User: The target is glutaredoxin from Cryptococcaceae.

Target sequence: MSAEIKQLVDKTIKENKAVVFSKSYCPYCKKAKSYLGEDTSDIAILELDERDDGSAIQAYLKELNGQGTVPHVYLNQEFIGGSSDLLKLSHDQIKKKISA

Starting minibinder: NIFQNFFQDFQNNPDDILKEPEELFEEAVEIAVEHAESRRELRRFFRRVRRVLRRRRGMRRLLRRIRRLRRRVL

Structure prediction before any mutation:
């Protein structure tokens, strides 16, 4: 895992209230983005299948979170999990996390 | 390539993928197979999918749907 990948991921999480590490074709990712989009229009989305460094980013995220697949959802620097984990949160809970 | 990307994710992380609702898995497979480059790749993919699903409880409905999808594309 390169220092550049670590810096990119850490910076993305730090600088954005909502982050989805995603793959553009993935139904799980589309569901997560749609659900989160009801609460905020300001979502940082990295489509890993459309990036040359996508595999390296996915590997780093697996190391961080123990989850090998997308999406990885972050709200206000907190790792929420994947699609099913995000959907367990109400829209009020999501808005509170983003605002904190 | 979308097919290779999904196939690799499934091979390396089957439990992460299969914890989600079966409808989403079936949809992901339908998208992926549209981008396969050969029938040999498709046969390898479906063989792997069947092997993984047969080891898990409660997958009979999904196995039947995957078999139907395989017949449609092969």
């Amino acid at each position: 895992m390169s220092a550049e990948i670590k810096q990119l991921v850490d910076k993305t999480i730090k600088e954005n209230k909502a982050v989805v590490f995603s793959k553009s074709y993935c139904p799980y990712c589309k569901k997560a983005k749609s659900y989160l989009g009801e609460d905020t229009s300001d979502i940082a989305i990295l489509e890993l299948d459309e990036r040359d460094d996508g595999s390296a980013i996915q590997a780093y995220l697996k190391e961080l979170n123990g989850q090998g697949t997308v999406p990885h959802v972050y709200l206000n620097q907190e790792f929420i999990g994947g699609s099913s984990d995000l959907l367990k949160l109400s829209h009020d809970q999501i808005k509170k996390k983003i605002s904190a | 390539n979308i097919f290779q990307n999904f196939f690799q994710d499934f091979q390396n992380n089957p439990d992460d993928i299969l914890k989600e609702p079966e409808e989403l898995f079936e949809e992901a497979v339908e998208i992926a197979v549209e981008h396969a480059e050969s029938r040999r790749e498709l046969r390898r993919f479906f063989r792997r999918v069947r092997r993984v699903l047969r080891r898990r409880r409660g997958m009979r409905r999904l196995l039947r749907r995957i078999r139907r999808l395989r017949r449609r594309v092969l």

All structures and effects on binding here are computed predictions, not measurements. What happens to binding if we go with Ile17Leu and Leu24Asp in the binder?

Expert: Predicted binding improves, and this variant becomes the incumbent. Asp24 keeps the leucine's packing against target Tyr28 and adds a salt bridge to target Lys31. Leu17 still rests on target Thr69 and now meets Tyr28 through packing and a backbone hydrogen bond. The new charge pair plausibly helps, though neither edit is tested alone.

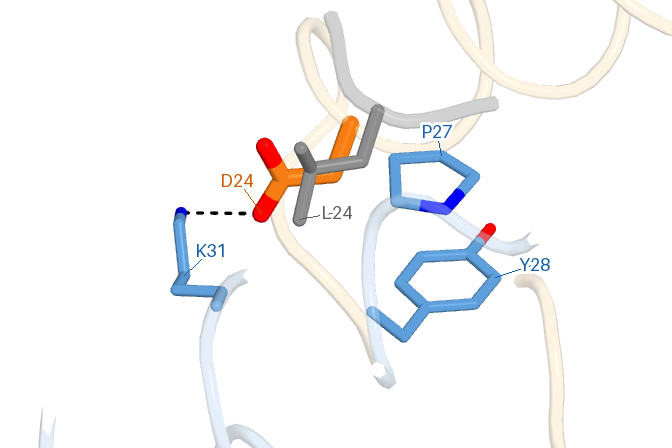
Leu24Asp near target Pro27, Tyr28 and Lys31, with the old side chain gray, the new one orange and target residues blue. Dashes in these pictures mark polar contacts in a single prediction; a bond that most other predictions lack is treated as absent in the text.

User: Does the binder bind better with Phe25Tyr and Ala28Pro?

Expert: No, it is predicted to bind far worse. In the incumbent, Phe25 only grazes target Tyr28, while Ala28 lies against target Pro27 and Tyr28. The variant has no reliable placement. Proline may disrupt the binder's third helix, but the tyrosine could also contribute.

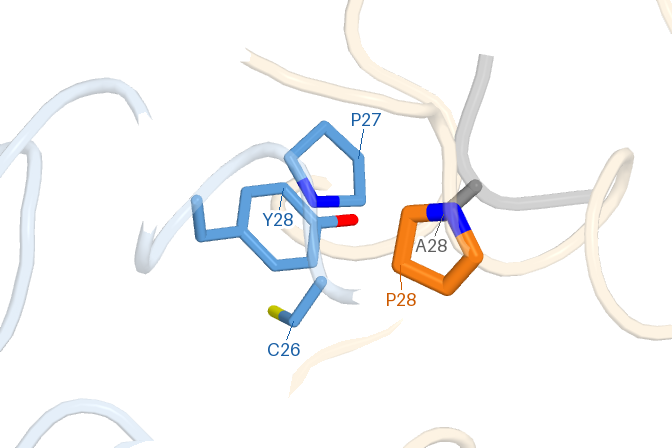
Ala28Pro, overlaid on the incumbent's pose, with target Cys26, Pro27 and Tyr28.

User: Do Ile2Pro and Asp24Leu improve affinity?

Expert: No, predicted affinity drops. Pro2 touches target Tyr25 as the isoleucine does. Leu24 lies against target Pro27 and Tyr28 but cannot form the salt bridge to Lys31, which may explain part of the loss.

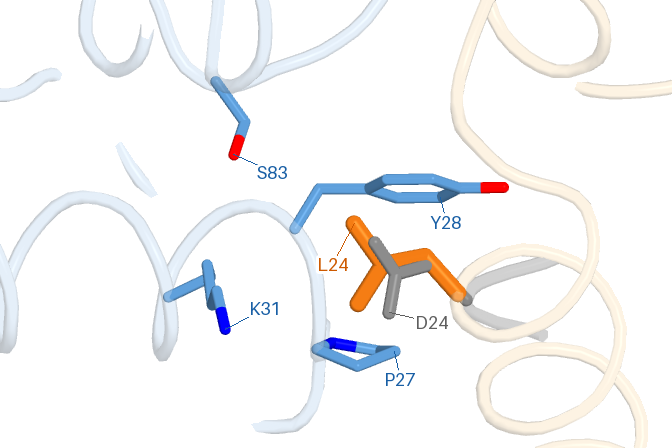
Asp24Leu with target Pro27, Tyr28, Lys31 and Ser83.

User: Would a variant with Phe6Val and Asp9Met bind better or worse than the incumbent?

Expert: Far worse, by prediction. Binder Phe6 only brushes target Tyr25, but Asp9 forms a salt bridge with target Lys23 and a hydrogen bond with target Gln58. Methionine removes that charge, a possible reason the variant finds no dependable pose.

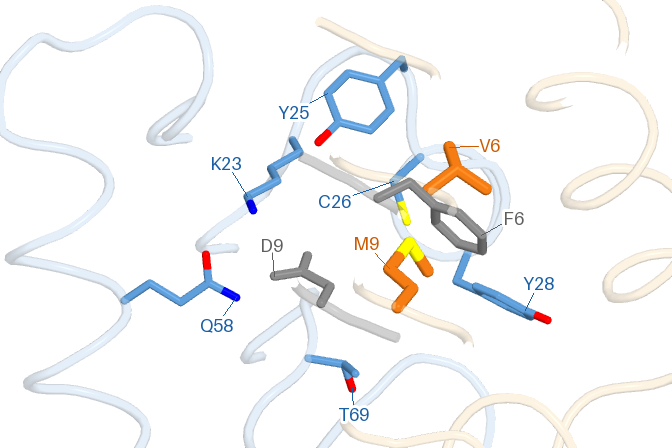
Asp9Met and Phe6Val with target Lys23, Tyr25, Cys26, Tyr28, Gln58 and Thr69.

User: Can Phe6Gln with Glu27Met be regarded as beneficial?

Expert: No, the pair is predicted to be highly detrimental. The incumbent's Phe6 makes marginal contact with target Tyr25, and its Glu27 rests on target Pro27. The variant cannot be placed with confidence, and these modest contacts do not explain so large a loss.

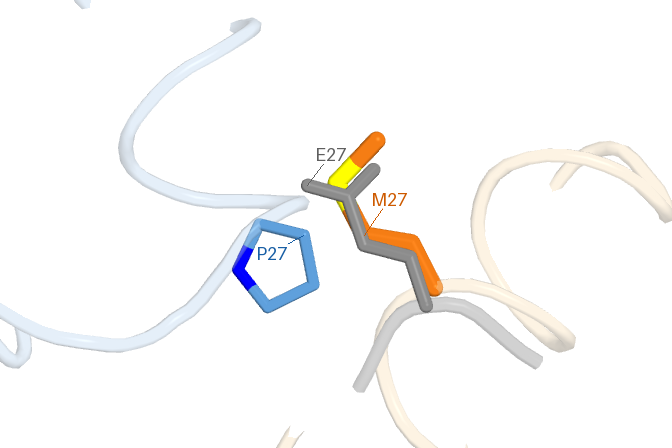
Glu27Met beside target Pro27.

User: Does Asp9His weaken or strengthen binding?

Expert: It greatly weakens predicted binding, leaving no trustworthy pose. This edit isolates binder position 9. Histidine is bulkier and mostly neutral, so the likely cause is loss of the small carboxylate that links target Lys23 and Gln58.

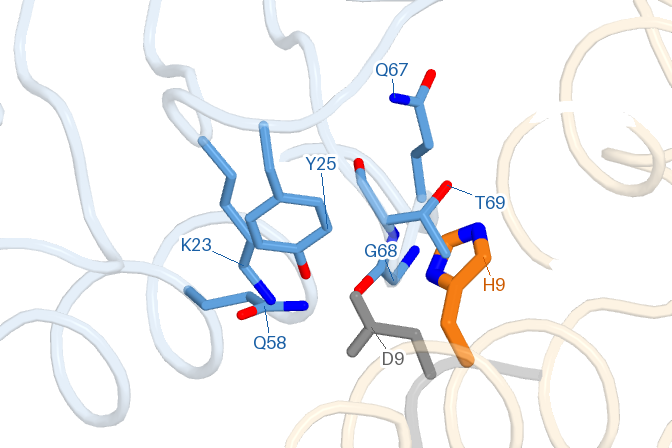
Asp9His, overlaid on the incumbent's pose, with target Lys23, Tyr25, Gln58, Gln67, Gly68 and Thr69.

User: What happens to binding with Glu20Met?

Expert: It gets much weaker in the prediction. Glu20, in a binder loop, lies against target Tyr28 and hydrogen bonds to the backbone of target Ser84. Methionine holds no consistent contact, the binder shifts, and its Asn5 loses target Lys23 and Tyr25. The glutamate seems to help position the whole binder.

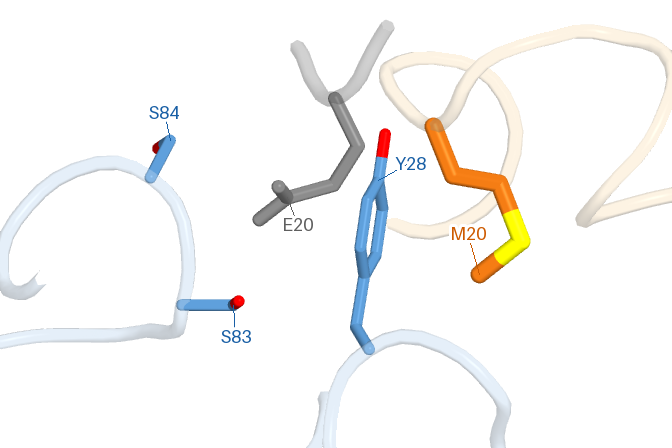
Glu20Met with target Tyr28, Ser83 and Ser84.

User: Does the binder bind better with Leu17Ile and Ala28Trp?

Expert: Yes, modelled binding is better, and this variant is the new incumbent. Binder position 17 returns to isoleucine with the same contacts as leucine. Trp28 keeps the alanine's contacts with target Pro27 and Tyr28 and also reaches Cys26, while binder Glu20 gains another hydrogen bond to target Ser84. The broad ring probably covers this patch more fully, although the two edits are not separated.

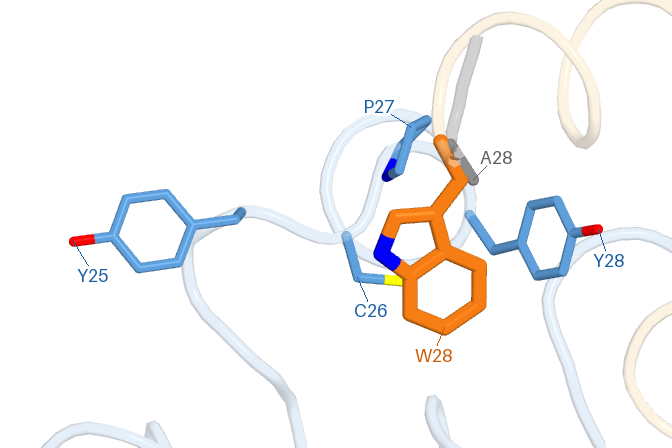
Ala28Trp with target Tyr25, Cys26, Pro27 and Tyr28.

User: Tell me whether Asp24Asn and Ile31Leu improve affinity.

Expert: No, computed affinity falls steeply. Asn24 still touches target Tyr28 and Lys31 but loses the salt bridge, and Leu31 stays against target Pro27. Binder Glu27 pairs with that lysine instead, yet Asp9 loses its bond to target Gln58 and Trp28 loses target Cys26. The substitute charge pair apparently does not compensate.

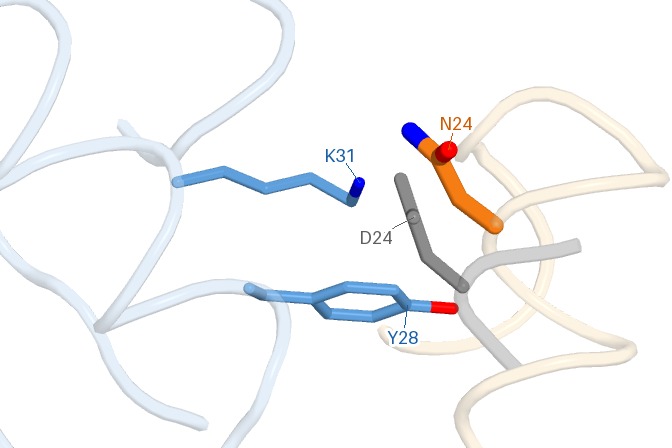
Asp24Asn with target Tyr28 and Lys31.

User: Would Ile17Arg with Asp24Glu bind better or worse than the incumbent?

Expert: It is expected to bind far worse. Arg17 trades the backbone hydrogen bond to target Tyr28 for bonds to target Thr69 and the Val70 backbone. Glu24 retains the salt bridge to target Lys31. However, binder Glu20 loses a bond to target Ser84, Glu27 leaves target Pro27, and Trp28 leaves target Cys26. The longer side chains may make their bonds at the expense of the surrounding fit.

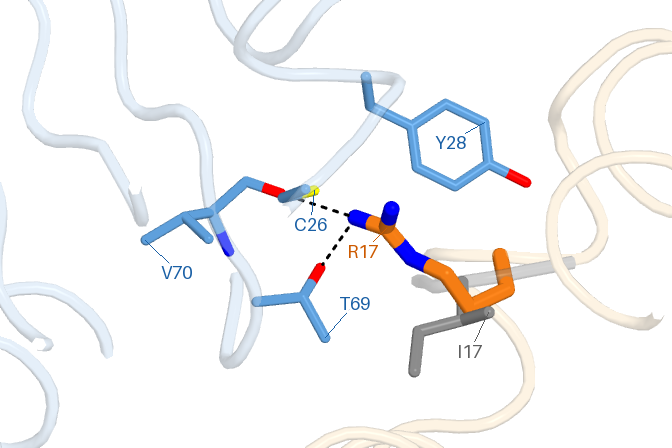
Ile17Arg with target Cys26, Tyr28, Thr69 and Val70.

User: Is Glu20Ser beneficial for engaging the target?

Expert: No, it is strongly detrimental to predicted binding, and no convincing pose emerges. Binder Glu20 spans target Tyr28 and Ser84, bonding to both the serine's backbone and its side chain. A serine in its place is polar but short, whereas methionine is long but nonpolar, suggesting that this site needs both reach and a strong hydrogen bond acceptor.

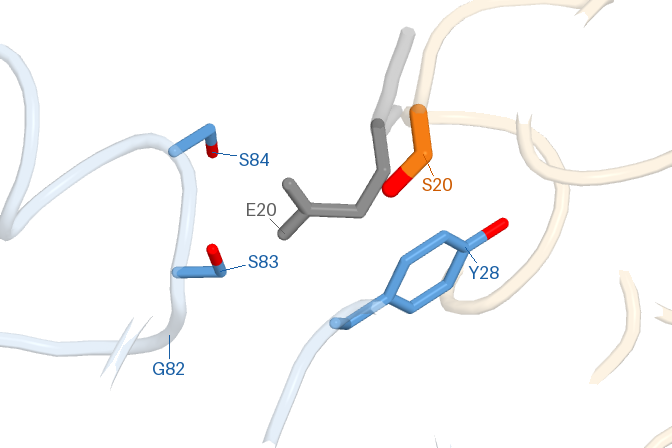
Glu20Ser with target Tyr28, Gly82, Ser83 and Ser84.

User: Do Asp9Val and Ile17His weaken or strengthen binding?

Expert: They weaken modelled binding severely, and the variant's placement is uncertain. Valine cannot reproduce Asp9's polar links to target Lys23 and Gln58. Histidine puts a polar ring where Ile17 fits against target Tyr28 and Thr69. Either edit could be responsible.

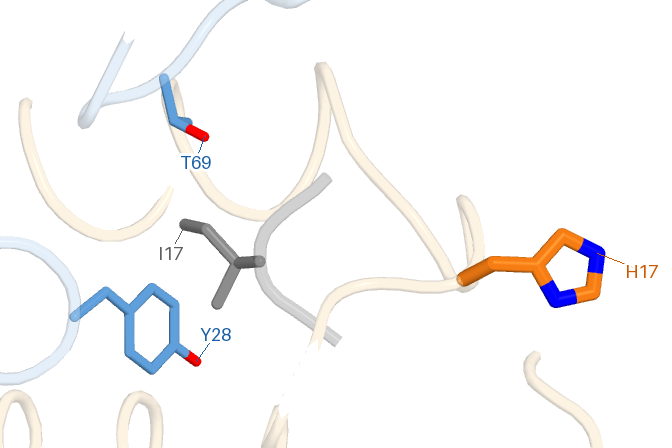
Ile17His, overlaid on the incumbent's pose, with target Tyr28 and Thr69.

User: What happens if we go with Ile2His and Lys19Ser?

Expert: Predicted binding gets much weaker, with no reliable pose. The incumbent's Ile2 rests on target Tyr25, and its Lys19 hydrogen bonds to target Gln67 and pairs with target Asp85. Giving up an aliphatic contact and a positive charge together may be too costly.

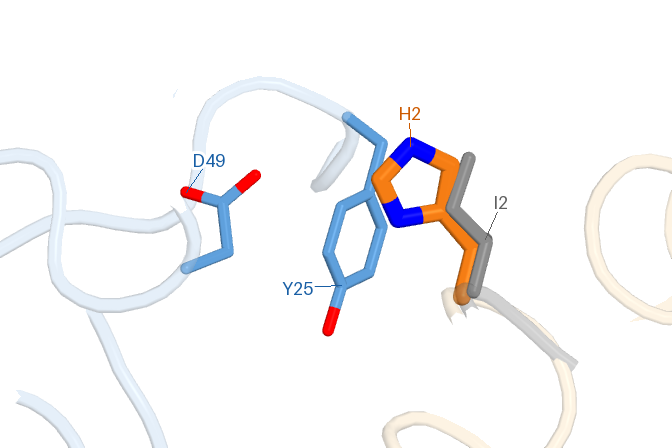
Ile2His with target Tyr25 and Asp49.

User: Is binding better with Ile2Leu and Asp9Pro?

Expert: No, it is computed to be far worse, and the new contacts cannot be trusted. Leucine is a mild replacement for Ile2 beside target Tyr25. Proline seems the likelier cause, since it removes the carboxylate facing target Lys23 and may distort the binder's first helix.

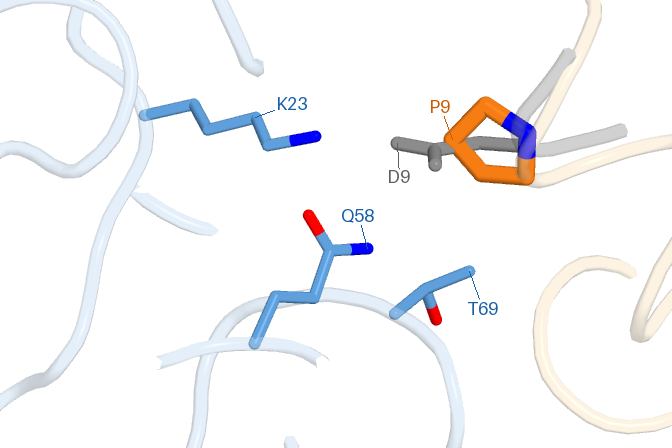
Asp9Pro, overlaid on the incumbent's pose, with target Lys23, Gln58 and Thr69.

User: Does affinity improve with Asp16Glu and Asp24Leu?

Expert: No, predicted affinity drops sharply. Glu16 keeps the aspartate's contacts along target Gln67, Gly68 and Thr69 and adds hydrogen bonds to the threonine. Leu24 keeps its packing but loses the salt bridge to target Lys31. Binder Asp9, Asn13 and Glu20 also lose bonds to target Gln58, Lys62 and Ser84, respectively, so the losses appear to outweigh the local gain.

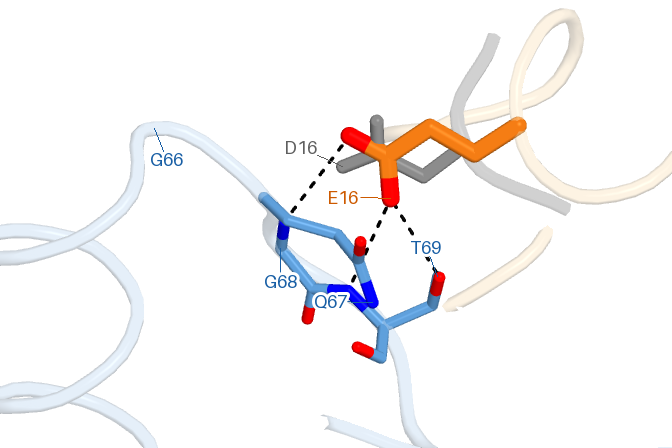
Asp16Glu with target Gly66, Gln67, Gly68 and Thr69.

User: Would the Asn5Asp variant bind better or worse than the incumbent?

Expert: Better, by prediction, so it becomes the incumbent. Asn5, in the binder's first helix, touches and hydrogen bonds to target Lys23. Asp5 forms a salt bridge with that lysine and adds a hydrogen bond to target Tyr25. The gain probably comes from adding a complementary charge with almost no change in shape.

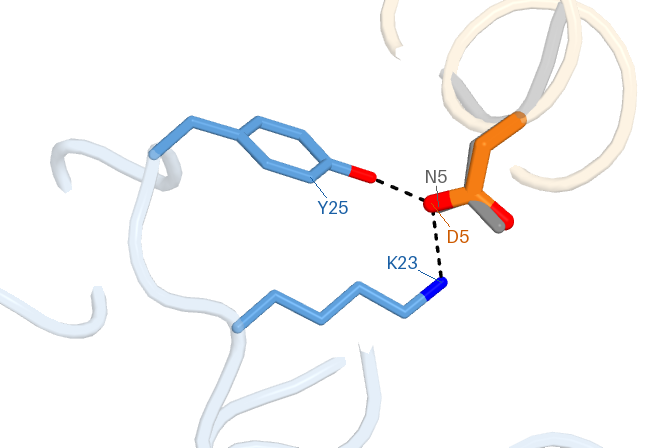
Asn5Asp with target Lys23 and Tyr25.

User: Which design ranks best overall, and what does this target want from a binder?

Expert: The best carries Asn5Asp, Leu24Asp and Ala28Trp. It has a confidently modelled interface and is predicted to bind far better than the start.

Its sequence: NIFQDFFQDFQNNPDDILKEPEEDFEEWVEIAVEHAESRRELRRFFRRVRRVLRRRRGMRRLLRRIRRLRRRVL

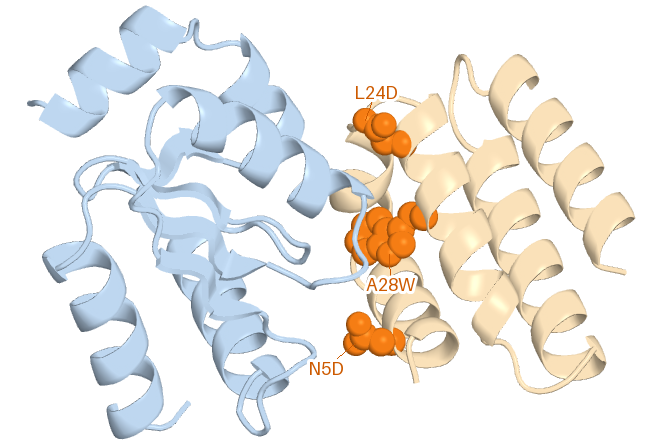
The whole final complex, with the target pale blue, the binder pale orange and side chains that differ from the start as orange spheres.

The predictions favor short acidic side chains facing the target's lysines: binder Asp5 and Asp9 at Lys23, and binder Asp24 at Lys31. They also favor glutamate at binder position 20, reaching target Ser84. Single edits support the choices at positions 5, 9 and 20, while the case for 24 rests on paired edits.

Around target Tyr25, Cys26, Pro27 and Tyr28, the favored design supplies hydrophobic cover through its Trp28, Ile2, Ile17 and Ile31. It also keeps polar Asn13 and Asp16 against the backbone of target Gly68, and positive Lys19 opposite target Asp85.

The predictions argue against removing the binder's key carboxylates and, less directly, against placing prolines in its helices or replacing its Phe6. They also caution against longer side chains at positions 16 and 17, where added hydrogen bonds appear in variants that lose contacts elsewhere.